The surface this nanobody covers on adenosylmethionine decarboxylase, from Bacteria candidate phyla, consists of a helix, a short loop and the strand that follows. It mixes exposed nonpolar side chains with positively charged lysines.

Target sequence: MNKSKKPFTGLHVLGEITTDEVEKLKSLNQTKKYIRNVIKKYNLHELGSFYYKFLEGGGFTGLVSLVESHISIHTWPELGYLTLDVYLCNYSKNNSSATKKIFGEIAMFFKPMKIIKRAIKR

Starting nanobody: QVQLQESGGGLVQAGGSLRLSCVASGRIDDSDFLVWFRQAPGKERKFVAAIEEWLRAYAESVKGRFTISRDNAKNTVHLQMNSLKPEDTAVYYCHSLDITKGPPYWGKGTQVTVSS

Predicted complex (target, then binder):
Amino acid sequence: MNKSKKPFTGLHVLGEITTDEVEKLKSLNQTKKYIRNVIKKYNLHELGSFYYKFLEGGGFTGLVSLVESHISIHTWPELGYLTLDVYLCNYSKNNSSATKKIFGEIAMFFKPMKIIKRAIKR
Amino acid sequence: QVQLQESGGGLVQAGGSLRLSCVASGRIDDSDFLVWFRQAPGKERKFVAAIEEWLRAYAESVKGRFTISRDNAKNTVHLQMNSLKPEDTAVYYCHSLDITKGPPYWGKGTQVTVSS
């Protein structure tokens, strides 16, 4: 008897984003609030998160643990640059569309000037 | 490789409207970020609007006046520009941000001139 896909198969979208939105790259609280709203919009469940703000004009890093997997972000205001990872496993349903949409929502928040993007099944 | 060609620019009085078009020579993936930029004389290119699937983003200076849209059947992206101001005068470029498909190509752009 074949089961559907293994619980570890999912879609991982990875991005490097360039932006002129330097103040957003410094604003941990604005970004954290936006990401939480996106998580709620897509009916995901946050298990916990960790954010760290680098001092004085620096960026921040964030890791968000989800029931389905995770979101991570790291910003460099001095470079106008951030990395963004969104991974959702396809445990009992296909979350691949949600993964792409969540990545898109967060990327658009930063009004991207340039993106390098990869989507990987794993 | 995909080439993007802009059209629809012209001379218009302040308060007027223009609709720009960007036609792709090949298939555009729904997940690609398609962006309108503009470049005024002597200035750097600036973000105007972006579309990805059903998501849209706008520069603050154009919110409420400009609308980006996509027609997948015609492989075309549009920028509807209403309530135009002299500050909107620029060459407008359509561009794809997903560089995994090779180096980015910039077209000639389309000139928009808004007279007062």

All structures and binding outcomes here are predicted by computation, and none has been measured in a laboratory. Residues are numbered sequentially along each chain, without an antibody numbering scheme.

At the start, binder F33 in CDR1 and A50, L55 and A57 in CDR2 surround M108 on the target helix. Binder framework residues F37 and F47 meet target M113, while L97, I99 and T100 in CDR3 lie along the target strand. Each candidate makes replacements in the best design so far.

What happens with W54D+A57W+D98I, spanning CDR2 and CDR3?

Result: The candidate ties with the start in silico and is set aside. Binder D54 trades packing against target K101 for a salt bridge, W57 reaches target G104 as well as M108, and I98 rests against target I115 and K117. However, the pose shifts and binder F47 leaves the target loop, so gains and losses may cancel.

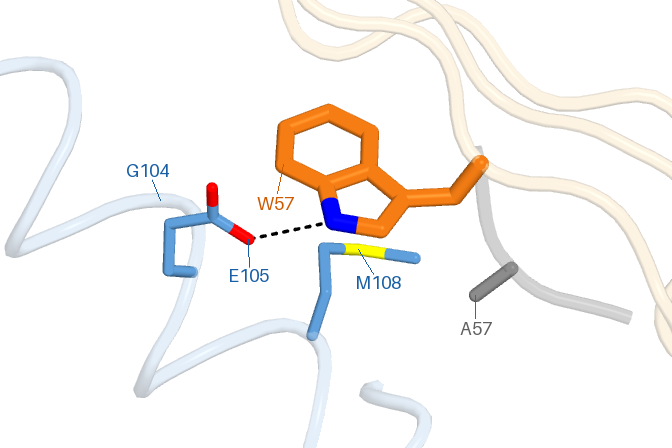
A57W is shown near target G104, E105 and M108, with the old side chain gray, the new one orange and target residues blue. Only one of the repeated predictions is pictured each time, with dashes for its possible hydrogen bonds; the description keeps to bonds found in a majority of the models.

How does A57I+L97K fare?

Result: It underperforms the start in silico and is dropped. No reliable binding pose emerges. Binder L97 had lain against target P112 through I115, and a lysine plausibly suits this largely nonpolar, lysine-flanked patch poorly, though the change beside target M108 may also matter.

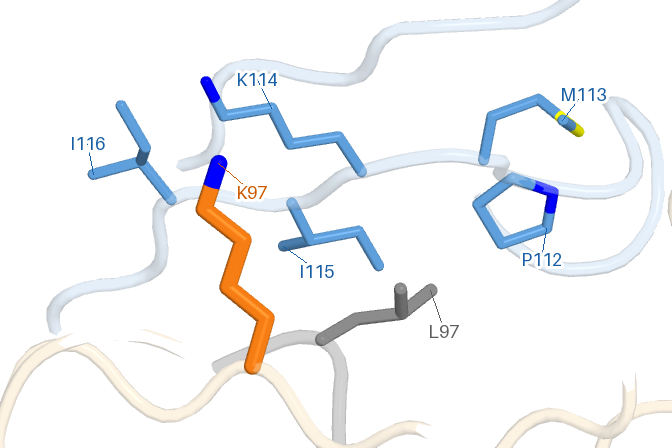
L97K is overlaid on the earlier pose, beside target P112 through I116.

What does E53D+D98E+G102N do?

Result: This candidate outperforms the start in silico and becomes the best design so far. Binder D98 only grazed the strand, whereas E98, one carbon longer, forms a salt bridge with target K117. Binder L97 also gains a backbone hydrogen bond with target I115. Neither D53 nor N102 holds a steady contact here, so the strand contacts are the likeliest explanation.

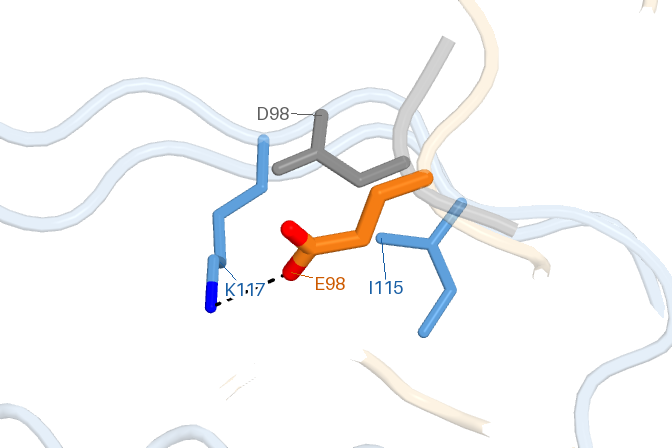
D98E is shown with target I115 and K117.

What follows from S31D+E52W, in CDR1 and CDR2?

Result: The pair outperforms the best design so far by a wide margin in silico, and both replacements are kept. Binder E52 hardly reached the helix, but W52 spreads over target K101, G104, E105 and M108. Glycine has no side chain, so G104 probably leaves room for the broad ring. Binder Y58 gains a backbone hydrogen bond to target K111, while position 31 still only brushes target K117.

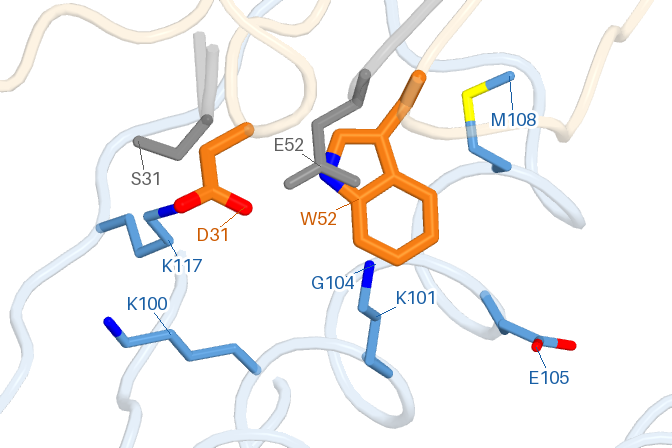
E52W and S31D appear with target K100, K101, G104, E105, M108 and K117.

What if two leucines become aromatic, in L55F+L97F?

Result: The candidate underperforms heavily in silico and is discarded. Binder F55 touches more of the helix than leucine did, but F97 meets only target K114, giving up P112, M113 and I115. The lost strand packing may outweigh anything gained on the helix.

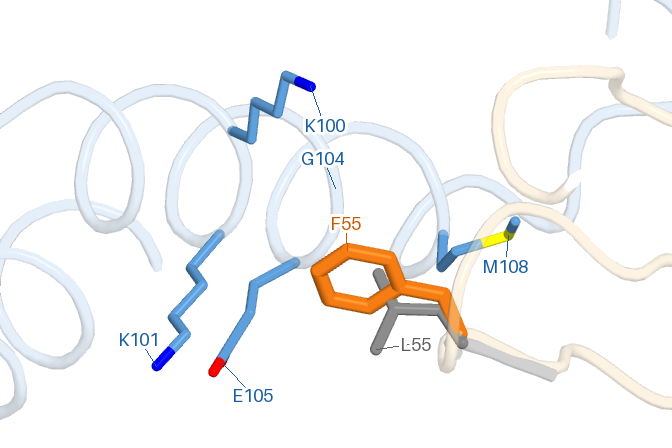
L55F is shown near target K101, G104, E105 and M108, with the old binder overlaid on the new pose.

And how does R56L+L97F compare?

Result: It too underperforms the best design so far by a large margin in silico. Binder position 56 skims target M108 either way, while F97 contacts target M113, K114 and I115 but loses P112. The shared L97F is the natural suspect, perhaps for its bulky, rigid ring, although it is never tested alone.

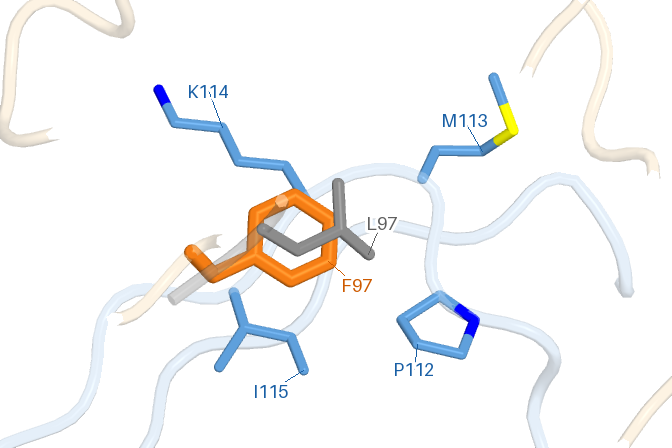
L97F is shown against target P112, M113, K114 and I115.

Where does L55I+E98M land?

Result: It comes out about level in silico and is not kept. Binder I55 preserves leucine's contacts with target E105 and M108. M98 exchanges the salt bridge to target K117 for packing against I115, suggesting that nonpolar contact can stand in for the charge pair.

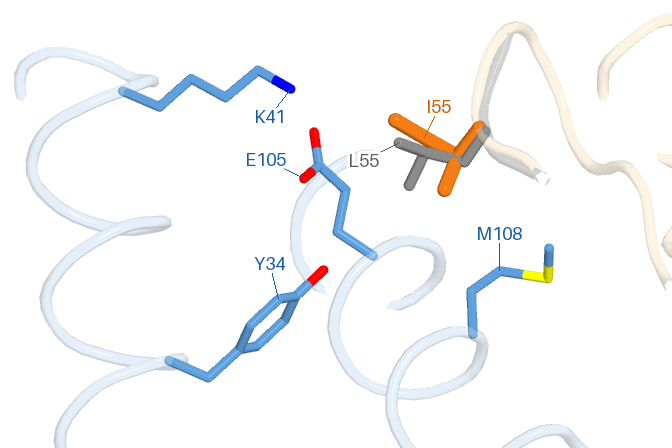
L55I appears among target Y34, K41, E105 and M108.

What comes of F33N+I99V+T100N?

Result: The candidate roughly matches the best design so far in silico, which stays in place. Binder N33 loses the ring's contacts with target G104, A107, M108 and I115. Meanwhile, binder V99 and N100 hydrogen-bond to the target backbone at I115 and K117, respectively. A closer fit along the strand may offset the missing ring.

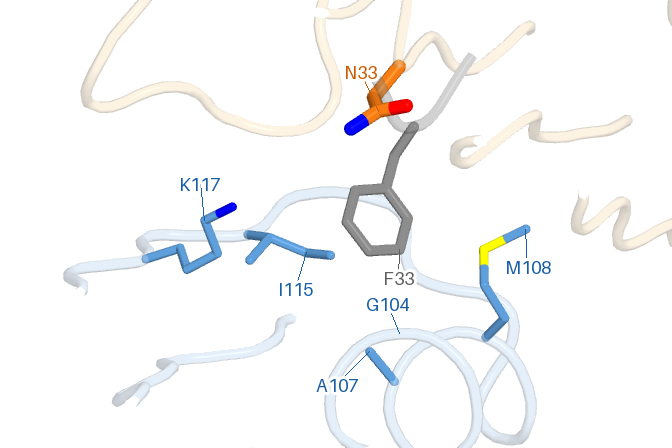
F33N is shown with target G104, A107, M108, I115 and K117.

What happens when A50D+Y58R puts two charges into CDR2?

Result: It underperforms severely in silico and is dropped. The model finds no dependable pose. Binder A50 had sat against target M108, where burying a carboxylate is probably costly, and R58 would bring positive charge near target K111.

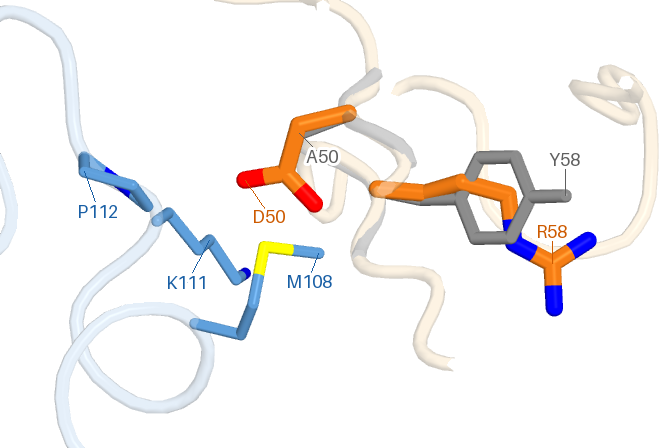
A50D and Y58R are overlaid on the earlier pose, near target M108, K111 and P112.

How does the design respond to A57D+N102Y?

Result: This pair underperforms by a wide margin in silico and is rejected. Binder A57 lay at the fringe of target M108 and K111, and N102 had no stable partner. With the new pose uncertain, the contacts do not explain the loss.

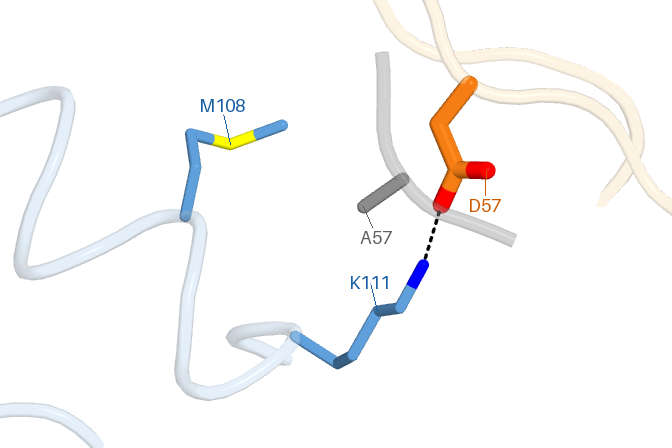
A57D is shown beside target M108 and K111.

What about swapping isomers in CDR3, with L97I+I99L?

Result: The swap outperforms the best design so far in silico and is carried forward. Binder I97 retains target P112, M113 and I115 and adds K114. L99 also lies against K114, where I99 had only grazed I115, and both new residues make backbone hydrogen bonds with target I115. Size and hydrophobicity are unchanged, so the branching probably helps the two backbones pair.

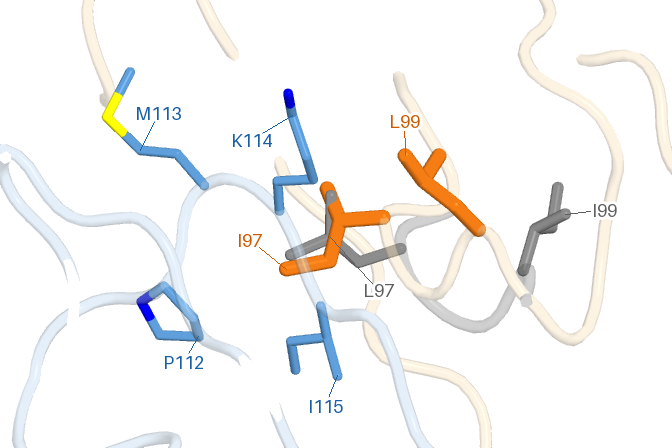
L97I and I99L appear along target P112, M113, K114 and I115.

What is the effect of W54T+A57D?

Result: The candidate underperforms in silico and is not adopted. Binder D57 forms a salt bridge with target K111, so aspartate can be accommodated here. However, T54 loses tryptophan's packing against target K101 and E105, and binder F47 loses target M113. The new charge pair apparently does not cover those losses.

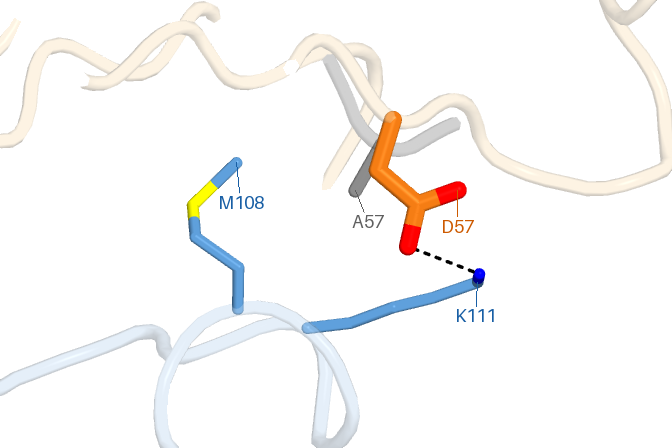
A57D is drawn with target M108 and K111.

How does F33T+L55G+E98I turn out?

Result: In silico it greatly underperforms the best design so far, which stands. No trustworthy pose is found. The replacements remove two large side chains from around target M108 along with the salt bridge to target K117. Their combined loss is a plausible cause, but the shares cannot be separated.

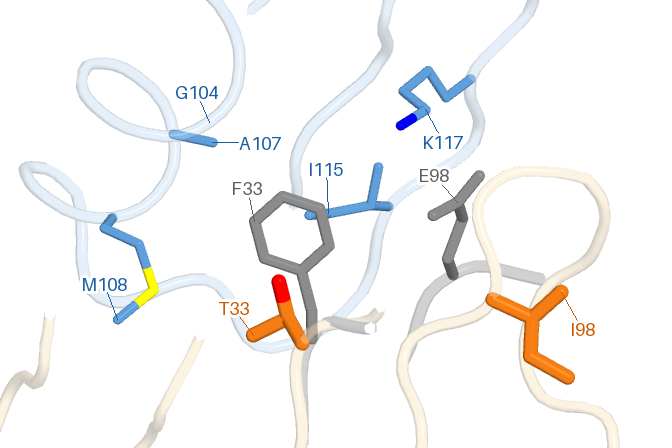
F33T and E98I are overlaid on the earlier pose, by target G104, A107, M108, I115 and K117.

What does A50K+D53E+L99I bring?

Result: It underperforms sharply in silico and is discarded. Its placement on the target is unresolved. As with A50D, a larger, charged residue beside target M108 may be the problem. Yet the candidate also alters binder D53, by now salt-bridged to target K101, and reverses I99L on the strand.

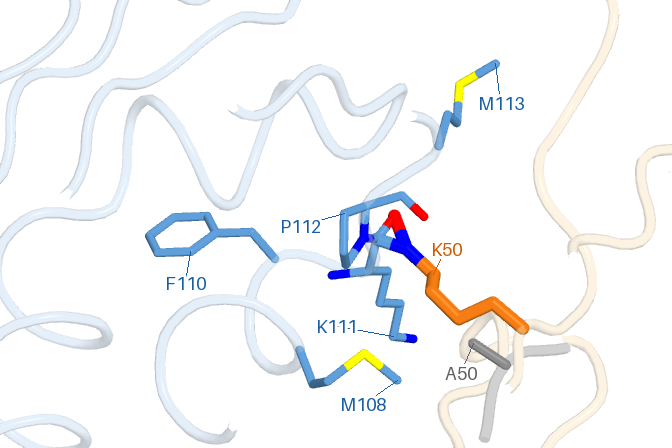
A50K is shown near target M108, F110, K111, P112 and M113.

Where does W52M+Y58Q leave the design?

Result: The candidate underperforms in silico, so neither replacement stays. Binder Q58 keeps the backbone hydrogen bond to target K111, but M52 touches only target G104, losing K101, E105 and M108. This supports the inference that position 52 benefits from a broad ring.

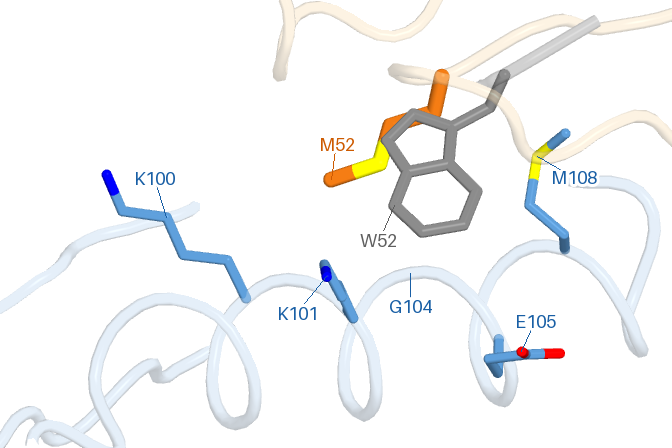
W52M appears with target K100, K101, G104, E105 and M108.

How does W54R+E98S perform?

Result: It underperforms the best design so far in silico and is set aside. Binder R54 loses contact with target K101 and E105, and S98 no longer reaches target K117. The backbone hydrogen bonds from binder I97 and L99 to target I115 also vanish, suggesting that side-chain changes can loosen the backbone pairing.

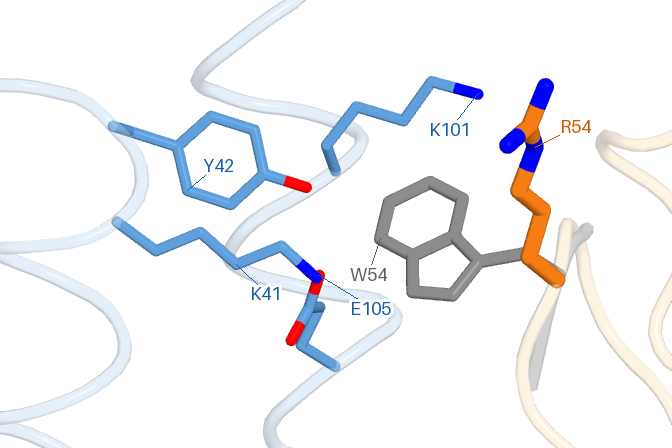
W54R is shown with target K41, Y42, K101 and E105.

The best design overall carries S31D+E52W+E53D+L97I+D98E+I99L+G102N. It far outperforms the start in silico, and its interface is predicted with confidence.

Final nanobody: QVQLQESGGGLVQAGGSLRLSCVASGRIDDDDFLVWFRQAPGKERKFVAAIWDWLRAYAESVKGRFTISRDNAKNTVHLQMNSLKPEDTAVYYCHSIELTKNPPYWGKGTQVTVSS

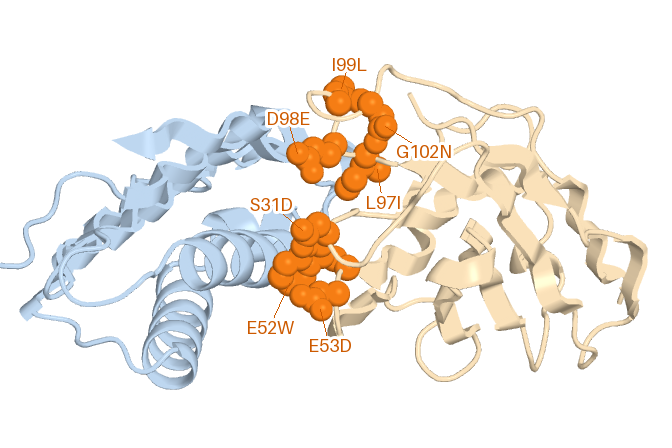
The final complex has the target in pale blue and the binder in pale orange, with side chains that differ from the start as orange spheres.

On the target helix, the predictions favor broad nonpolar cover around G104 and M108, supplied by binder W52, F33, L55 and a small A50. Binder W54 and an acidic D53 engage target K101. Around the target loop, binder F37 and F47 cover M113, while the Y58 backbone and an acidic E60 hold target K111.

Along the strand, they favor aliphatic I97 and L99 in the binder, both backbone-paired with target I115. Binder E98 meets the charge of target K117, and T100 hydrogen-bonds to its backbone.

Because replacements always come in groups, the cautions are inferences. The predictions disfavor charge at binder position 50, lysine or phenylalanine at 97, a slimmer side chain at 52, and giving up contacts at 33, 54 or 98 without enough gained in return.